User: The target is a bacterial DUF4224 domain-containing protein: MTAIFELPLPSETLNPDEIVEITGAKTCDGQRSWLDTNRWKYHTNRAGRPIVGRMYARLKLAGIDASTLAPQGWTPDFSGIR
The starting design is a 70-residue minibinder: SNPIDAFFATLSPHEIEEAVDTLGDMYREEKRKGSPAALYLRDTLERLRDQARRIGLYLAVERIDRILNQ

Predicted structure:
Amino acid sequence: MTAIFELPLPSETLNPDEIVEITGAKTCDGQRSWLDTNRWKYHTNRAGRPIVGRMYARLKLAGIDASTLAPQGWTPDFSGIR
Amino acid sequence: SNPIDAFFATLSPHEIEEAVDTLGDMYREEKRKGSPAALYLRDTLERLRDQARRIGLYLAVERIDRILNQ
């Protein structure tokens, strides 16, 4: 992509090696399975490879994770309960 | 200090703009669903806005204001 060659900025999506590191899976099926199980959002390209946003991944890994708040039979109060 | 604030303090201006896009999308989705996570994401966007204001990224502040007023 032309923008990649023109800019000294990090890729907007995770590299394949980064997806392997996060998911522990070397196959696209395994990677998607892990992302589904752990409630990560991603897109899939035509080859079946998961495409994960770099900033989204950084936010999730930093603990900004809306998915863990909704599915747990939780209370409305985030503070002090944990 | 708040770990979310600490994380945002490490972001470059470009990364802040990316975070606005990403958190904005997440917020709109959870708000559309009526999810209580929308309240958490609103607070998170407000913290990002505070950081953007601190470093003078007033267009980013304006973008966050627009997201939160939708």
How does it sit?

Advisor: Three binder helices meet a largely hydrophobic patch. From the first, Phe7 rests on target Arg58, Leu59 and Ala62, while Ile4 and Phe8 touch target Ile64. The second covers target Met55, Tyr56 and Leu59, its Glu15 forming a salt bridge with target Arg58. The third lies against target Gly63, Ile64 and Ala66. All structures and binding effects here are computed estimates, not measurements.

User: Does A19M with S35R gain or lose predicted affinity?

Advisor: It is predicted to lose a great deal. Ala19, in helix 2, packs against target Met55, while loop residue Ser35 has no stable contact. The variant cannot be placed reliably. Methionine may crowd a spot that fits a methyl group, but the mutations are not separated.

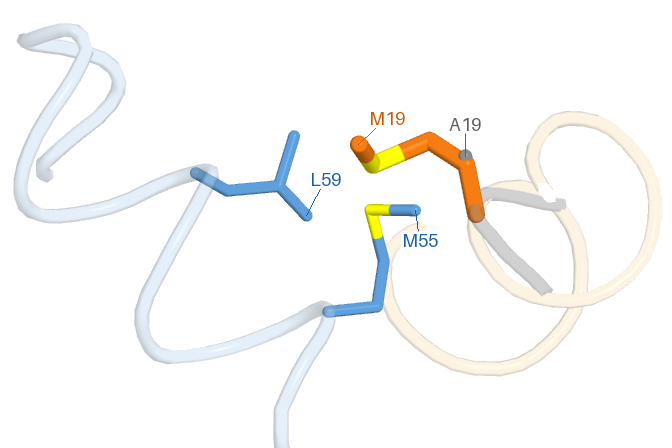
A19M overlaid on the earlier pose near target Met55 and Leu59, with the old side chain gray, the new orange and target residues blue. Here and below, any dashes link polar atoms that lie close in one sampled model; the discussion ignores those that don't recur across predictions.

User: Would E29D be expected to raise or lower binding?

Advisor: Neither, most likely. Glu29, in helix 2, only grazes target Lys41, whereas the shorter aspartate forms a salt bridge with it. Binder Lys33 also comes near that lysine, perhaps offsetting the attraction. The starting design stays.

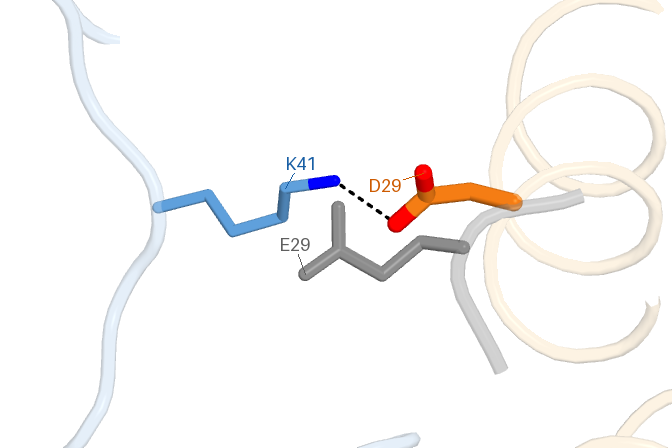
E29D beside target Lys41.

User: Do E18N and L41M together affect predicted binding?

Advisor: They seem to: predicted binding weakens sharply. Glu18 packs on target Met55 near the like-charged target Glu12, and Leu41, in helix 3, touches target Ala66. No trustworthy pose remains. Asparagine removes the charge but may be too short to pack, though either mutation could be responsible.

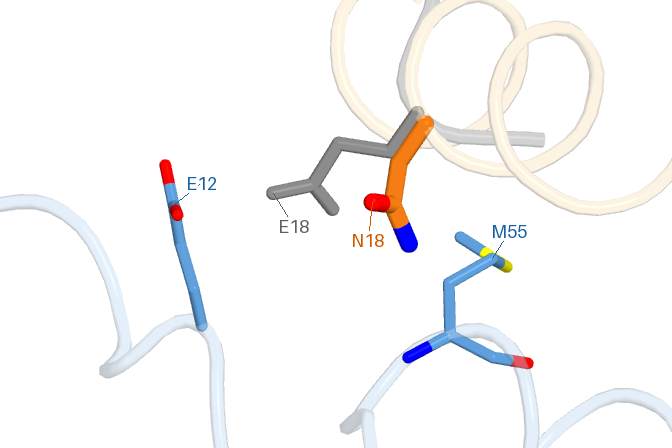
E18N overlaid on the earlier pose near target Glu12 and Met55.

User: Would I regret ordering E15D with A19G?

Advisor: Probably; modelled binding gets far worse, with no dependable pose. Both original residues touch target Met55, and Glu15 also pairs with target Arg58. Aspartate has less reach, and glycine loses a methyl group and favors helices less, so both could contribute.

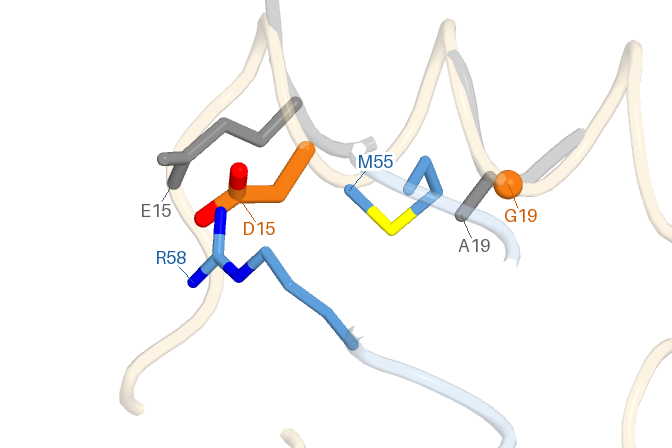
E15D and A19G overlaid on the earlier pose near target Met55 and Arg58.

User: Does F7Q gain or lose computed affinity?

Advisor: It loses heavily in the prediction, and its placement becomes uncertain. The Phe7 ring spans target Arg58, Leu59 and Ala62. Polar, flexible glutamine presumably cannot replace that broad nonpolar surface.

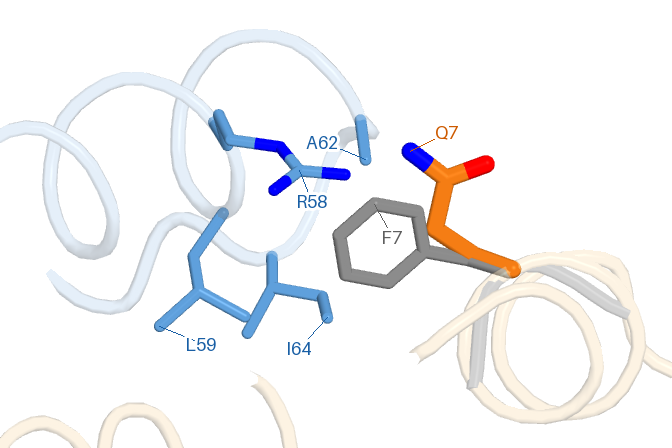
F7Q overlaid on the earlier pose near target Arg58, Leu59, Ala62 and Ile64.

User: Is E15K predicted to raise or lower binding?

Advisor: The prediction is that it lowers it, and no convincing pose emerges. Lysine puts a positive charge where glutamate pairs with target Arg58, plausibly turning attraction into repulsion.

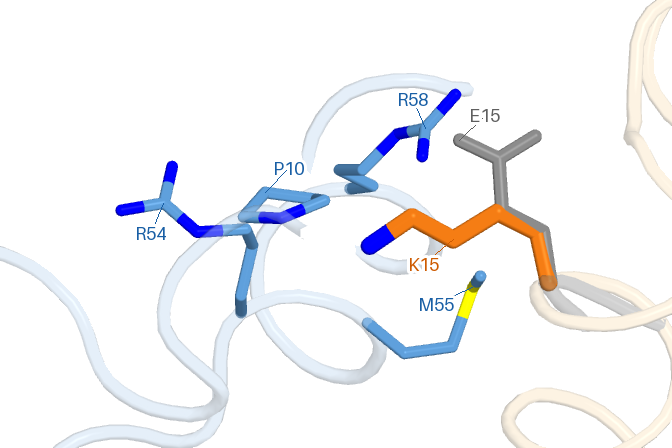
E15K overlaid on the earlier pose near target Pro10, Arg54, Met55 and Arg58.

User: Does A37G make a difference?

Advisor: It seems to: predicted binding improves. Ala37, in helix 3, packs against target Ala66, which glycine hardly touches. Losing the methyl group might let the helix settle better, but the contacts don't explain the gain. This becomes the best design so far.

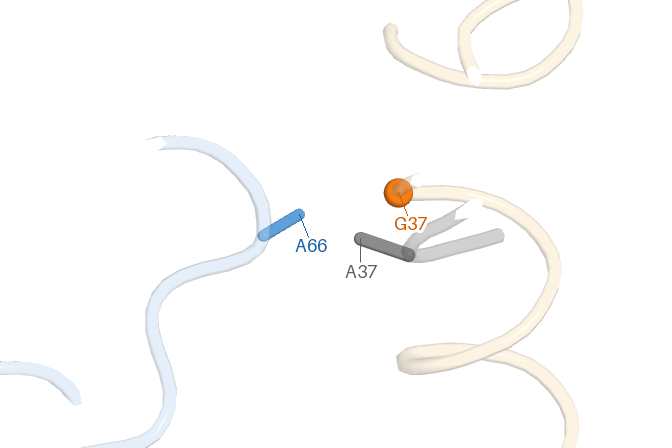
A37G beside target Ala66.

User: Would I regret adding E18Q and L41Y?

Advisor: No, predicted binding improves. Gln18 keeps glutamate's length and its packing on target Met55, without the charge. Where Leu41 simply touches target Ala66, Tyr41 also hydrogen-bonds to its backbone and packs on target Asp65. Binder Tyr40 gains a hydrogen bond to the Asp65 backbone and Phe7 reaches target Ile64, while binder Glu30 and Thr44 lose contacts. The new bonds may help, but neither mutation alone can be credited. Both carry forward.

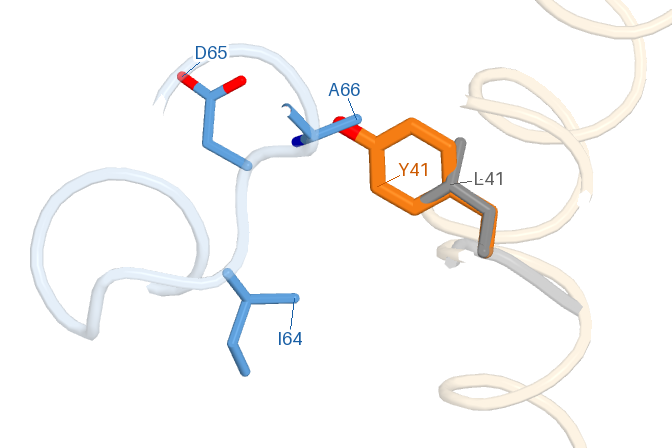
L41Y near target Ile64, Asp65 and Ala66, with the old binder overlaid on the new pose.

User: Does I4A gain or lose modelled affinity against that design?

Advisor: It gains, by the prediction. In helix 1, alanine still touches target Ile64, as isoleucine does. Binder Phe7 now reaches target Met55, while Tyr41 leaves target Asp65. Less bulk may let the helix seat more closely. I4A joins the best design so far.

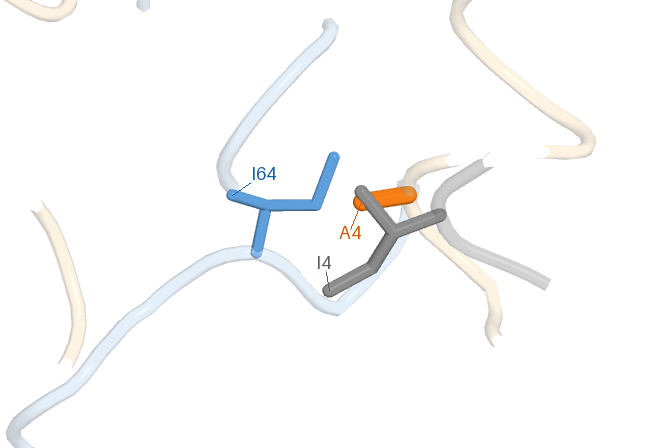
I4A beside target Ile64, with the old binder overlaid on the new pose.

User: Would F7Y with L23F be expected to raise or lower binding?

Advisor: The pair is expected to lower it greatly, leaving no reliable pose. Phe7 and helix 2's Leu23 both pack on target Leu59. Adding a hydroxyl to one and a ring to the other may overfill that space.

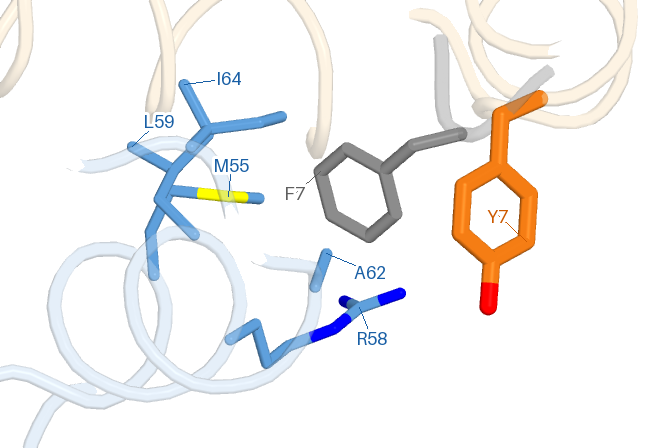
F7Y overlaid on the earlier pose near target Met55, Arg58, Leu59, Ala62 and Ile64.

User: Does E15I affect modelled binding?

Advisor: Apparently so: computed binding falls steeply, and the pose is unresolved. Isoleucine might pack on target Met55 but cannot pair with target Arg58. Like the lysine result, this suggests the salt bridge matters.

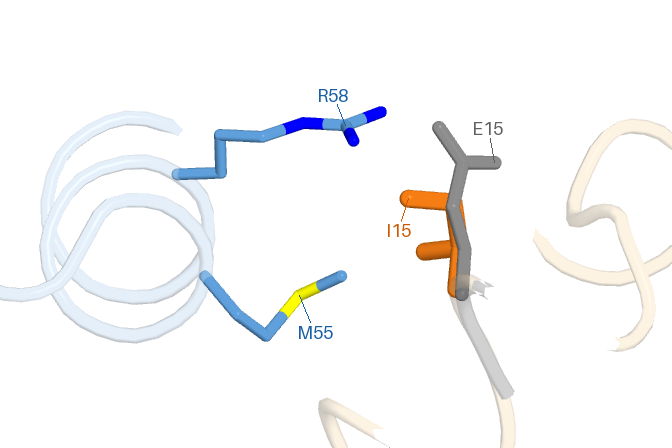
E15I overlaid on the earlier pose near target Met55 and Arg58.

User: Is Y27F an order I'd regret?

Advisor: Not really; predicted binding is about the same. Neither ring makes a lasting target contact from this helix 2 position, so the hydroxyl seems dispensable. The mutation is not kept.

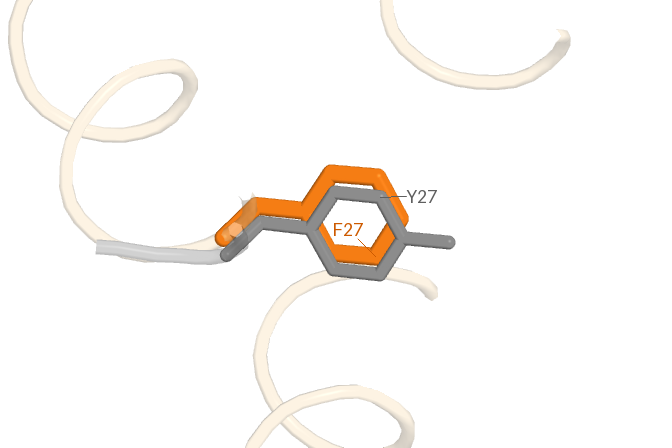
Y27F, with no target residue close enough to draw.

User: Does H14R with E29D gain or lose predicted affinity?

Advisor: Neither; modelled affinity is roughly conserved. Unlike histidine, Arg14 in helix 2 reaches target Leu9, and Asp29 again pairs with target Lys41, while binder Leu11 loses target Met55. These peripheral contacts seem to bring no net benefit, and neither mutation is kept.

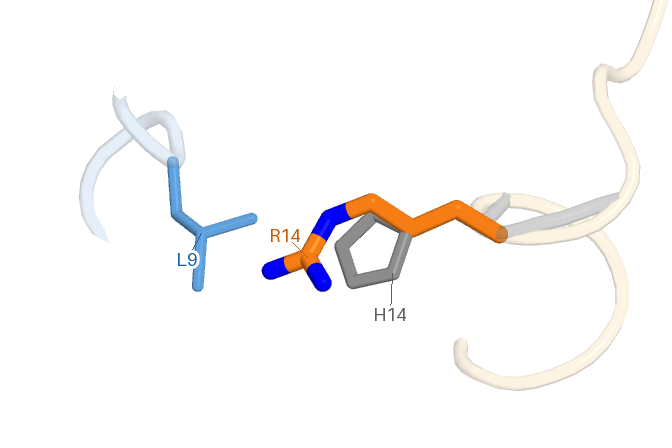
H14R beside target Leu9, with the old binder overlaid on the new pose.

User: Is I55V expected to raise or lower binding?

Advisor: It would likely leave predicted binding unchanged. Binder position 55, in helix 3, has no consistent target contact with either side chain. Binder Leu11 again slips off target Met55, apparently at little cost. Isoleucine stays.

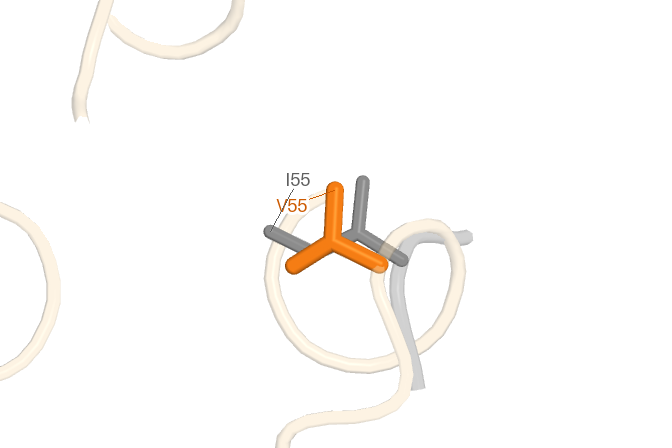
I55V, with no target residue close enough to draw.

User: Does F7Y alone affect computed binding?

Advisor: It seems to: predicted binding weakens. Tyrosine keeps target Leu59, Ala62 and Ile64 and hydrogen-bonds to target Arg58, but loses phenylalanine's packing on Arg58 and Met55. Binder Leu11 also leaves Met55. The bond apparently doesn't repay the lost packing. The drop is smaller than with L23F included, suggesting that mutation adds its own harm.

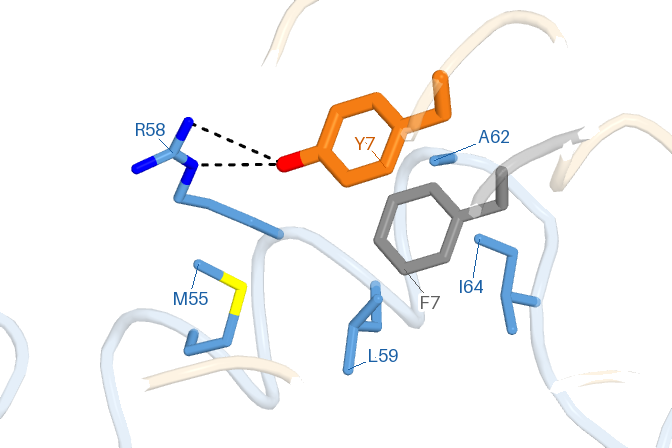
F7Y among target Met55, Arg58, Leu59, Ala62 and Ile64.

User: Would I regret L23N?

Advisor: Probably; binding is predicted to be much worse, with no credible pose. Leu23 rests against target Leu59, where asparagine would likely bury a polar amide without partners.

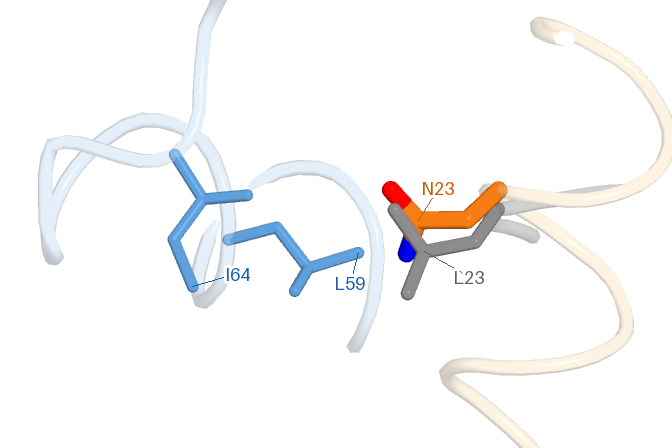
L23N overlaid on the earlier pose near target Leu59 and Ile64.

User: Does L23V with Y41K gain or lose computed affinity?

Advisor: It suffers a large predicted loss. The shorter Val23 only brushes target Leu59, and Lys41 gives up tyrosine's packing and hydrogen bond at target Ala66. The binder shifts: Phe8 meets target Leu59, while Phe7, Leu11 and Thr22 leave target Met55. Two anchors seem to loosen, though their shares are unknown.

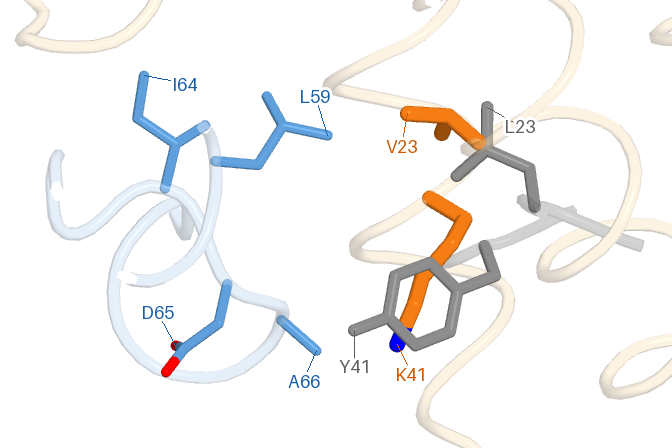
L23V and Y41K near target Leu59, Ile64, Asp65 and Ala66.

User: Would T22Y with Y41L be predicted to raise or lower binding?

Advisor: Predicted binding drops substantially. Thr22, in helix 2, fits against target Met55, Tyr56 and Leu59, whereas tyrosine misses Leu59. Leu41 touches target Ala66 without the hydrogen bond. The pose moves, and binder Met26 loses target Tyr56. The bulky ring may push the helix away, but the lost bond could matter too.

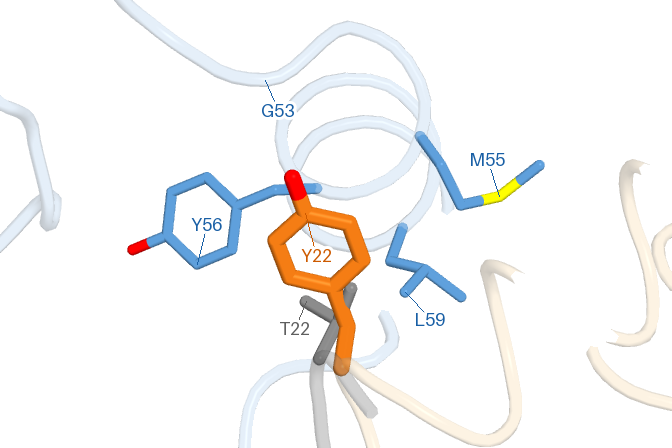
T22Y near target Gly53, Met55, Tyr56 and Leu59.

User: Which design is best overall?

Advisor: The one carrying I4A, E18Q, A37G and L41Y: SNPADAFFATLSPHEIEQAVDTLGDMYREEKRKGSPGALYYRDTLERLRDQARRIGLYLAVERIDRILNQ
Its predicted binding is far better than the starting design's, and its interface is modelled with confidence.

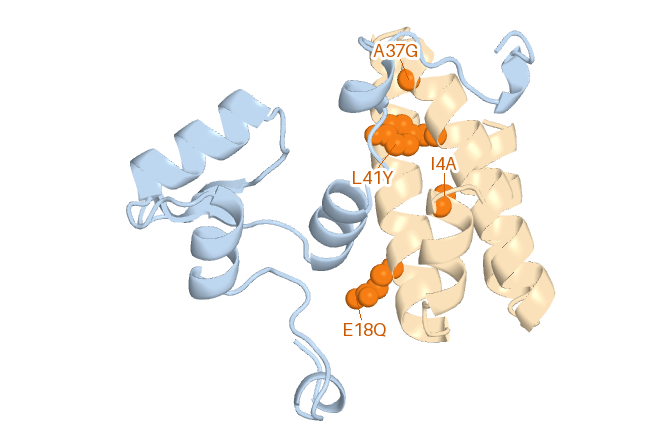
The final complex, with the target pale blue, the binder pale orange and side chains that differ from the start as orange spheres.

User: What does this target want from a binder?

Advisor: The predictions favor close nonpolar packing over target Met55, Leu59 and Ile64. On the binder, that means phenylalanine at 7 and leucine at 23, supported by Phe8 and Met26, with Glu15 pairing with target Arg58. Small residues are favored at 4 and 37. Tyr40 and Tyr41 hydrogen-bond to the target backbone at Asp65 and Ala66. Gln18, Ala19 and Thr22 fit against target Met55, though the evidence for them and for Tyr41 comes only from paired mutations.

The predictions argue against polar groups at 7 or 23, replacing Glu15 and, less certainly, adding bulk at 19, 22 or 23. Extra contacts at the rim, with target Lys41 or Leu9, bring no computed gain.